# Side-chain edits in a minibinder against a Zn-dependent hydrolase

The target was a Zn-dependent hydrolase from Actinomycetota, possibly a single domain of it.

Target sequence: MEDYTGHVEPDGDWQDRVDGHLFVRKLSVEEMDNNCYVIACTRTQEALLVDVAARPERLRQALEGFTPLAAVQTHGHWDHVRAWDGIRDDAGIEVWGHPGDGELFPHAVDRELAGGETLTVGDLEVEVLHLPGHTEGSLLYLVHGESRPHLFSGDTLFPGGPGNTFGNADNHRRILDGLEELVFGRLPDETWVYPGHGDDTTLGAERPSLQEWRERGW

Starting binder sequence: MSREEKIAELEHLFRDLSDKLYYLYLQIRDFIEKFEAGEDEYAAFIFLFIKETIEDMNGILDEIERVIRS

In silico complex, binder last:
């Protein structure tokens, strides 16, 4: 666990970390550098898989030794849903997500997540945050470790900026307002951020840039 | 907008456009693979994403034009 850097290569070795009863595994799959995560309780081995992006056999390997309760989607873009059949049908793992992305998902979710609820994973409580802008059904997952909060941000927050809103100024405002209210306004600088692509960041590294992001408009 | 601000904005927009072009390439490859495998319903689903990506690219082109004219 001391070797966790938050940088993984697409289709390369995953990285693991522990923070009290919280276990996190990070891996990246395929050319879009899609990050998938295992959130698990170290005491019960109960787990969630975050995003069924691609490489279902690889995702199943990442879950070995755990009891997966479900796969939970951050959102429904094409690059984040390509392992759906391999996870849902072949491995028998339910897939949960926000109904705002229902038309983006290849199939109906097994459980709708509205935002505001808490999911129990062994001894862990995983809070679901609805923060639209990148997609209408974009969700973040928040879990408190012993030392800090851990935030799985999907494509809503990255090192250097919020998620892409494709030139839509209203959605850019919506993302930034939601990030300030639900994330930066609630959580401390040491909060670790696990995005849907690329390297990790912290809220402390990003917080000084919020005004810049509003002024540049992307 | 100053010339320096325009240059920075255009660099962002063209990078975003390049990323969308690569995304489109991968979507087309996925479509072809599924269609060749006889998975017509899933291929049709991928085609909806292809259309959406092209619409996003058109939006980026509109923003590039606006910056040039500003």
């Amino acid at each position: 666990m001391e070797d966790y850097t938050g940088h993984v290569e697409p289709d390369g070795d995953w990285q693991d970390r522990v923070d009290g009863h919280l276990f996190v595994r990070k891996l990246s799959v395929e050319e879009m550098d899609n990050n998938c995560y295992v959130i698990a309780c170290t005491r019960t081995q109960e787990a969630l898989l975050v995003d069924v992006a691609a490489r279902p056999e690889r995702l199943r390997q990442a879950l070995e030794g755990f009891t997966p309760l479900a796969a939970v989607q951050t959102h429904g873009h094409w690059d984040h849903v390509r392992a759906w059949d391999g996870i849902r049908d072949d491995a028998g793992i339910e897939v949960w997500g926000h109904p705002g992305d229902g038309e983006l998902f290849p199939h109906a979710v097994d459980r709708e997540l509205a935002g505001g609820e808490t999911l129990t994973v062994g001894d862990l409580e995983v809070e679901v945050l609805h923060l639209p802008g990148h997609t209408e059904g974009s969700l973040l997952y928040l879990v408190h470790g012993e030392s800090r909060p851990h935030l799985f941000s999907g494509d809503t927050l990255f090192p250097g900026g919020p998620g892409n809103t494709f030139g839509n100024a209203d959605n850019h405002r919506r993302i930034l307002d939601g990030l300030e209210e639900l994330v930066f306004g609630r959580l401390p600088d040491e909060t670790w951020v696990y995005p849907g692509h690329g390297d990790d960041t912290t809220l402390g590294a990003e917080r000084p840039s919020l005004q810049e992001w509003r002024e540049r408009g992307w | 907008m100053s010339r320096e601000e325009k240059i920075a904005e255009l660099e962002h927009l063209f990078r975003d456009l390049s990323d969308k072009l690569y995304y489109l390439y991968l979507q087309i490859r996925d479509f072809i693979e599924k269609f060749e495998a006889g998975e017509d319903e899933y291929a049709a689903f991928i085609f909806l994403f292809i259309k959406e990506t092209i619409e996003d690219m058109n939006g980026i082109l509109d923003e590039i034009e606006r910056v040039i004219r500003s």

All structures and effects on binding described here were computed by a predictive model, and none was measured in a laboratory.

## Helix 1 and the target's Trp78, Asp79 and Trp218

Next to the starting sequence, the D16T/Y23W/Y42M/F49Y design was predicted to bind the target worse. Originally, the binder's Asp16 on helix 1 hydrogen-bonded to target Asn164, while its Tyr23 lay against target Met32, Trp78 and Asp79 and hydrogen-bonded to that aspartate. On helix 2, Tyr42 only grazed the target, and Phe49 rested on target His77, Trp78 and Leu104. The larger side chains at 23 and 49 may have crowded Trp78, but the design could not be placed reliably, and no single edit could be blamed.

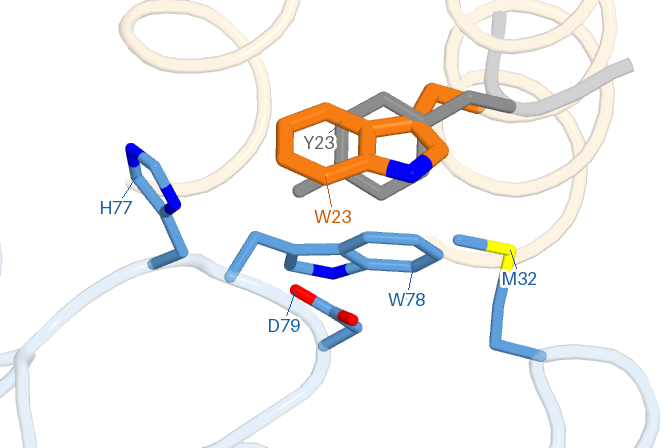
Y23W beside target Met32, His77, Trp78 and Asp79, with the old side chain in gray, the new one in orange and target residues in blue. In every panel, a dashed line is a polar contact in that particular model; the text goes by what most predictions agree on, which may be fewer bonds.

For Y23K alone, the computed verdict was a large destabilization of binding. Lysine could in principle pair with target Asp79, but no dependable binding mode emerged. In this sequence, its flexible, charged chain apparently did not make up for the packing and hydrogen bond of the tyrosine.

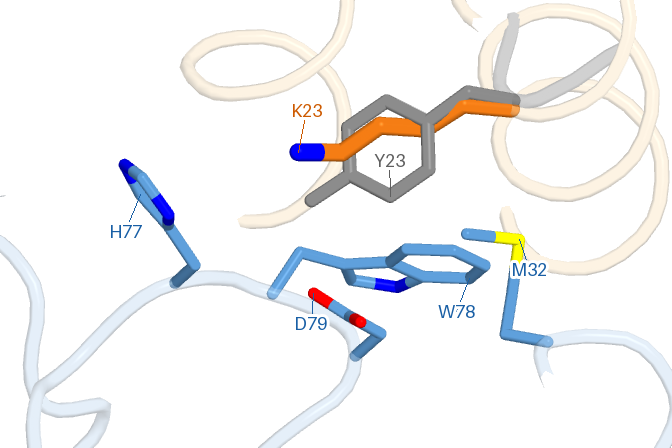
Y23K, laid onto the earlier design's pose, with target Met32, His77, Trp78 and Asp79.

Y23H was flagged in the prediction for a possible large loss of affinity. Histidine retains a ring and can form hydrogen bonds, but it is shorter than tyrosine and perhaps could not both cover target Met32 and reach Asp79. The modelled complex was too uncertain to confirm this.

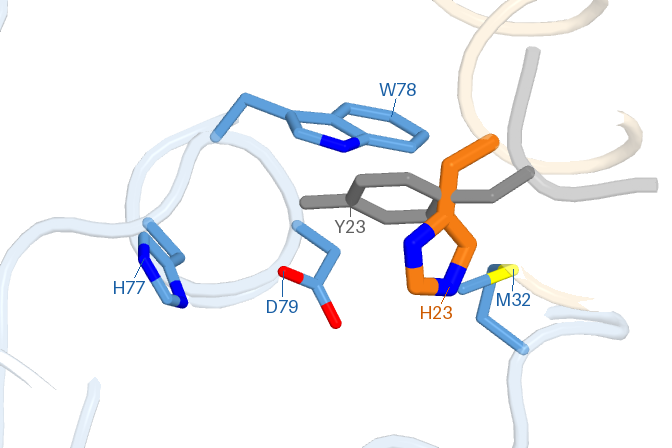
Y23H with target Met32, His77, Trp78 and Asp79.

The model suggested that H12F left affinity far lower than before. The binder's His12, on helix 1, had leaned against target Trp218, and phenylalanine would ordinarily suit such an aromatic neighbor. The polar ring nitrogens may have mattered, but the old contact did not explain the loss, and no new ones could be assigned.

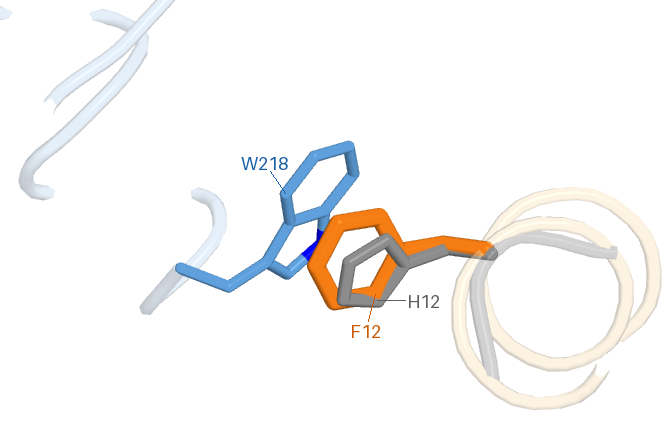
H12F, superimposed on the earlier design's pose, with target Trp218.

## Around the target's Glu31, Pro106 and Phe166

As a result of Y22N, predicted affinity was neither appreciably gained nor lost. The binder's Tyr22, on helix 1, had rested on target Glu31, whereas the smaller asparagine merely brushed target Met32. The ring's contact therefore seemed to contribute little, and the starting sequence remained the running best.

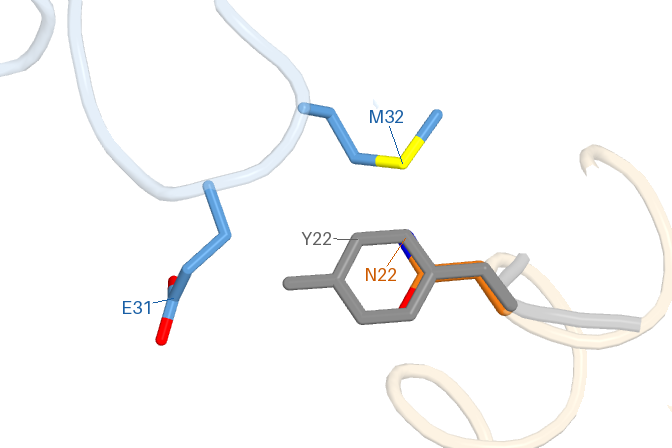
Y22N with target Glu31 and Met32.

Compared with the running best, E9Q/Q27F/Y42W/F45W was predicted to bind far worse. The binder's Glu9 and Tyr42 had been marginal to the interface, but its Gln27 had lain against target Trp78, and its Phe45, on helix 2, against target Leu104, Phe105 and Pro106. Bulkier rings may not have fitted these surfaces, although the design had no trustworthy placement and the edits were not separated.

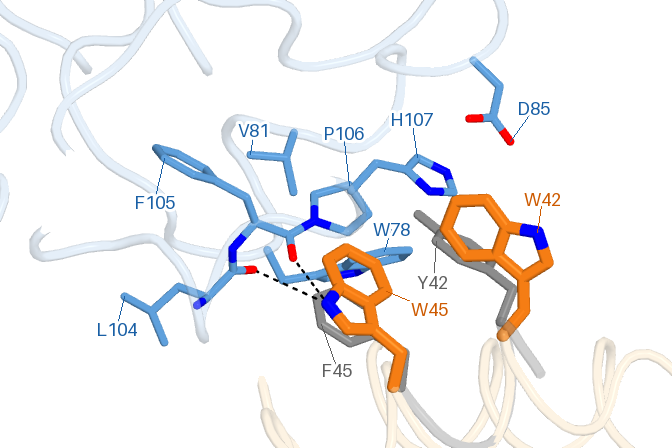
F45W and Y42W with target Trp78, Val81, Asp85, Leu104, Phe105, Pro106 and His107.

The edit K20E was computed to be strongly stabilizing for binding, and this design became the running best. On helix 1, the glutamate lay against target Phe166 as the lysine had, and the binder's Ile60 now met the same ring. That added packing hardly explained so large an effect. Because the target is rich in acidic residues, overall charge attraction was also an unlikely cause, and a local change in how the helices sat around Phe166 seemed more plausible.

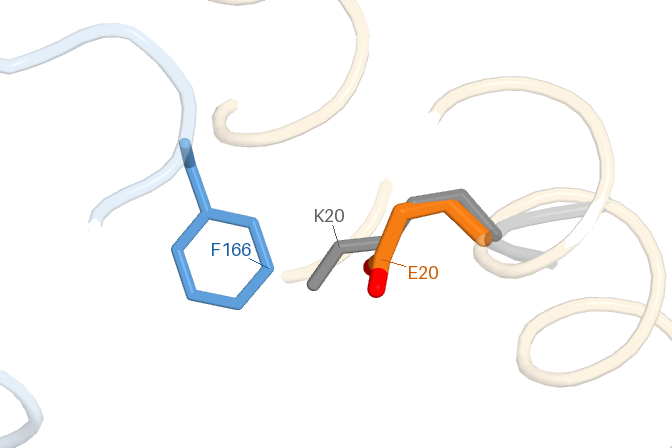
K20E with target Phe166.

On this new background, Y22R/Y23F/L26V/E52S was flagged for a possible steep fall in predicted affinity. Phenylalanine at 23 lacked the hydroxyl that had bonded to target Asp79, and valine shortened the binder's Leu26, which had spanned target Glu31, Met32 and Trp78. Its Tyr22 had already appeared dispensable, and its Glu52 had only skimmed target His77 and Leu104. Positions 23 and 26 were thus the likelier causes, though no credible complex was obtained to check this.

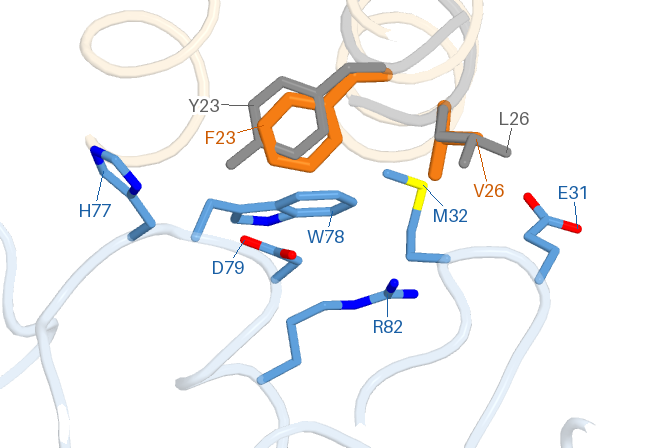
Y23F and L26V with target Glu31, Met32, His77, Trp78, Asp79 and Arg82.

## Helix 2 between the target's Gly76 and Pro106

According to the model, F49Q left affinity far higher than before, and the edit was carried forward with K20E. The binder's Phe49 had offered only packing to target His77, Trp78 and Leu104. Glutamine stayed against Trp78 and formed hydrogen bonds to the backbone of target Gly76, Trp78 and Leu104. Its amide, both donor and acceptor, probably satisfied polar main-chain groups that a phenyl ring could only cover. Elsewhere, the binder's Asp30 gained a salt bridge to target Arg82, and its Phe45 reached target Val81.

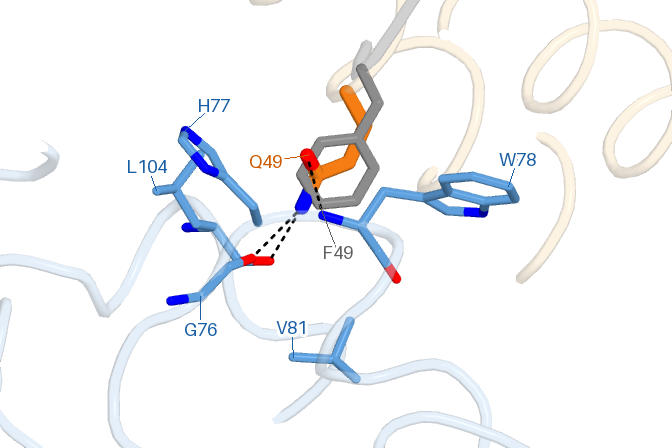
F49Q with target Gly76, His77, Trp78, Val81 and Leu104.

With F45E, much of the predicted affinity was lost. The binder's Phe45 had covered a hydrophobic patch formed by target Val81, Leu104, Phe105 and Pro106. A carboxylate is costly to bury on such a surface, which may be why the model found no convincing way to seat this design.

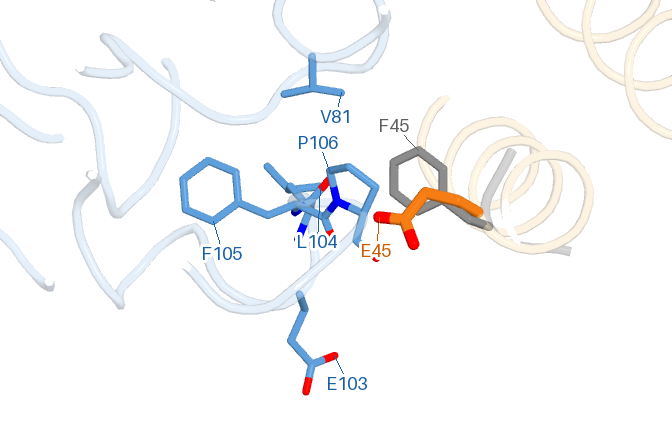
F45E, laid onto the earlier design's pose, with target Val81, Glu103, Leu104, Phe105 and Pro106.

## Both helices and the surface surrounding the target's Trp78

Next to the running best, H12Y/Y23L/F45I/D56I bound far worse in the prediction. The binder's Tyr12 and Ile56 preserved the contacts with target Trp218 and Phe166, respectively. Its Leu23 kept the tyrosine's packing partners but lost the hydrogen bonds to target Asp79 and the Trp78 backbone, while its Ile45 retained only Pro106 of the hydrophobic patch. Elsewhere, the binder's Glu20 left target Phe166, its Leu26 left Trp78, and its Arg29 lost a salt bridge to target Glu31. New contacts from binder Tyr22 to Glu31 and Met32 apparently did not offset these scattered losses.

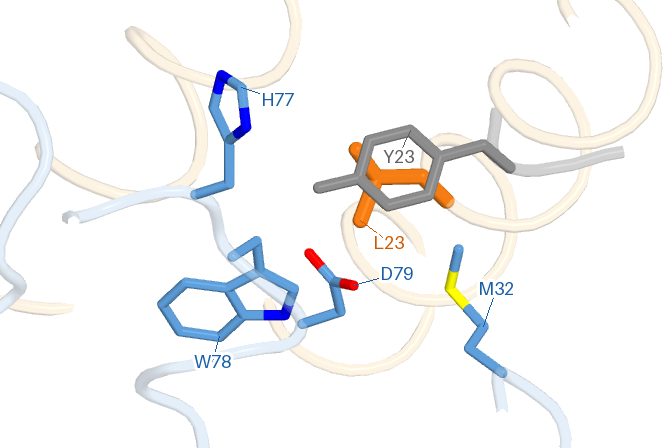
Y23L with target Met32, His77, Trp78 and Asp79.

The computed verdict on Y23R/R29L/Q49R/E63Y was strongly destabilizing. Leucine at 29 could not keep the salt bridge to target Glu31, and tyrosine replaced a helix 2 glutamate that had lain against target Gly167. Arginines replaced the hydrogen-bonding Tyr23 and Gln49 of the binder, and the one at 49 may have been too long for its backbone-lined site. With the binder's position unresolved, the loss could not be apportioned.

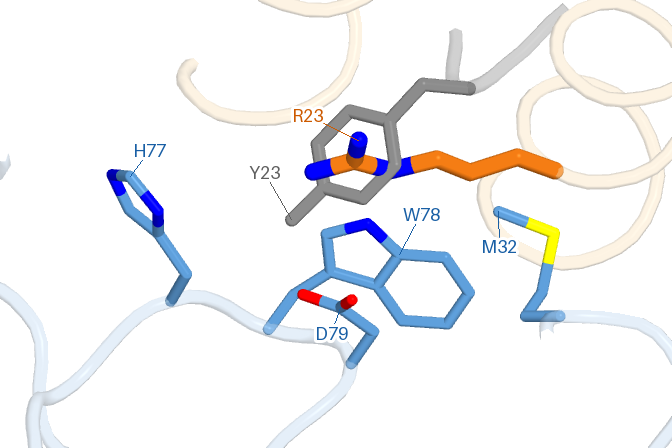
Y23R with target Met32, His77, Trp78 and Asp79.

E9Y/Y23K/L48K/E52F was flagged for a possible gain in predicted affinity and became the running best. Neither Glu9 nor Leu48 of the binder had held a lasting contact. Now its Tyr9 lay against target Trp218, and its Lys48 engaged target Glu103 through packing, a salt bridge and a hydrogen bond to the backbone. Its Phe52 covered Glu103 as well as target Leu104, which the glutamate had already touched. Its Lys23 ran along target Met32 and Trp78, trading the tyrosine's hydrogen bonds for a salt bridge to Asp79. Binder Asp16 lost its bond to target Asn164, and binder Phe45 its contact with Leu104.

Y23K alone had been very unfavorable in the starting sequence. The accompanying edits, or the inherited K20E and F49Q, presumably held the binder where lysine could reach Asp79, but whether the lysine helped or was merely tolerated remained unknown.

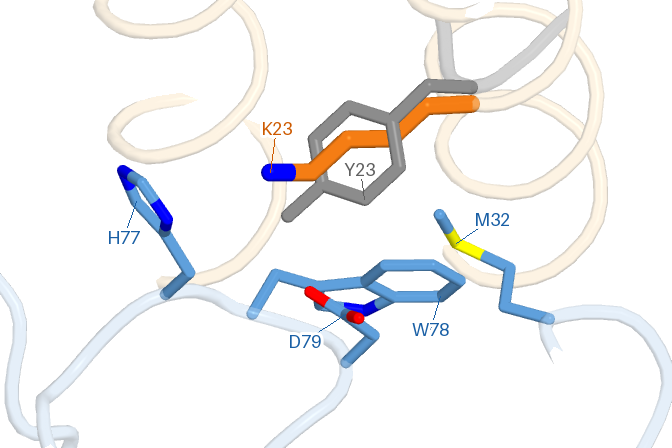
Y23K with target Met32, His77, Trp78 and Asp79.

## Beside the target's Glu31 and His77

The model suggested that Y22F left affinity about where it was, and the edit was not kept. Phenylalanine rested on target Glu31 just as tyrosine had. Together with Y22N, this implied that neither the hydroxyl nor the ring was essential at binder position 22.

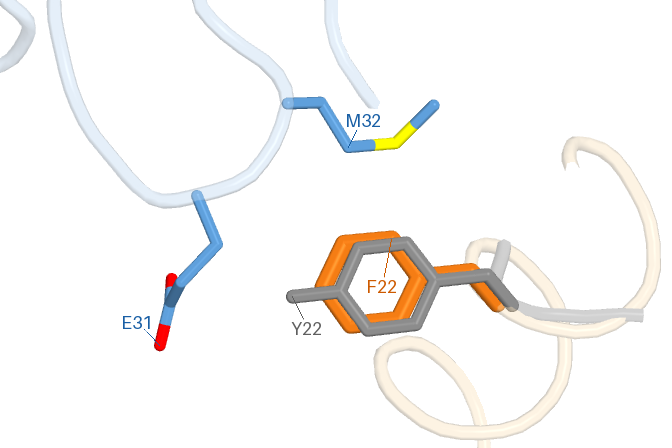
Y22F with target Glu31 and Met32.

As a result of D56E, predicted affinity was essentially neither gained nor lost, and the running best stood. The longer side chain on helix 2 kept the aspartate's contact with target Phe166 and added packing and a hydrogen bond to target His77. The cost of ordering and desolvating it may have cancelled that benefit.

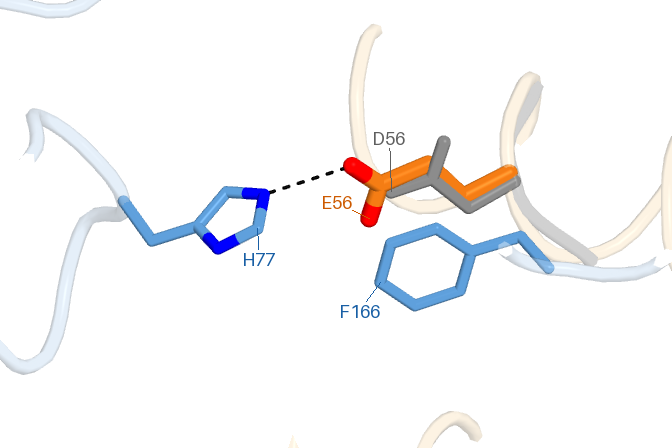
D56E with target His77 and Phe166.

## The interface as a whole

The best design overall carried E9Y/K20E/Y23K/L48K/F49Q/E52F and was predicted to bind far better than the starting sequence, in a confidently modelled complex.

Final binder sequence: MSREEKIAYLEHLFRDLSDELYKLYLQIRDFIEKFEAGEDEYAAFIFKQIKFTIEDMNGILDEIERVIRS

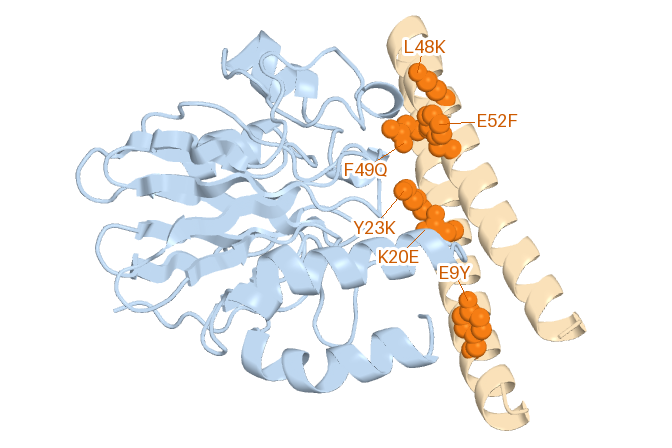
The whole final complex, with the target in pale blue, the binder in pale orange and the side chains that differ from the start as orange spheres.

The predictions favored a binder that surrounded target Trp78 with positions 23, 26, 27, 30 and 49, flanked by salt bridges from its Arg29 and Asp30 to target Glu31 and Arg82. Single edits gave the clearest preferences: glutamine at 49 to bond with the target backbone, glutamate over lysine at 20 beside target Phe166, phenylalanine at 45 on the hydrophobic patch, and histidine at 12 against target Trp218. Position 23 appeared to need both packing and a polar link to target Asp79, supplied by tyrosine or, only in a supporting context, lysine. Aromatic residues at 9 and 52 and a lysine at 48 facing target Glu103 were favored as part of a group, while position 22 tolerated asparagine or phenylalanine and position 56 either acid. The predictions argued against an acid at 45, phenylalanine at 12 and histidine at 23, and, less specifically, against enlarging several already packed side chains at once.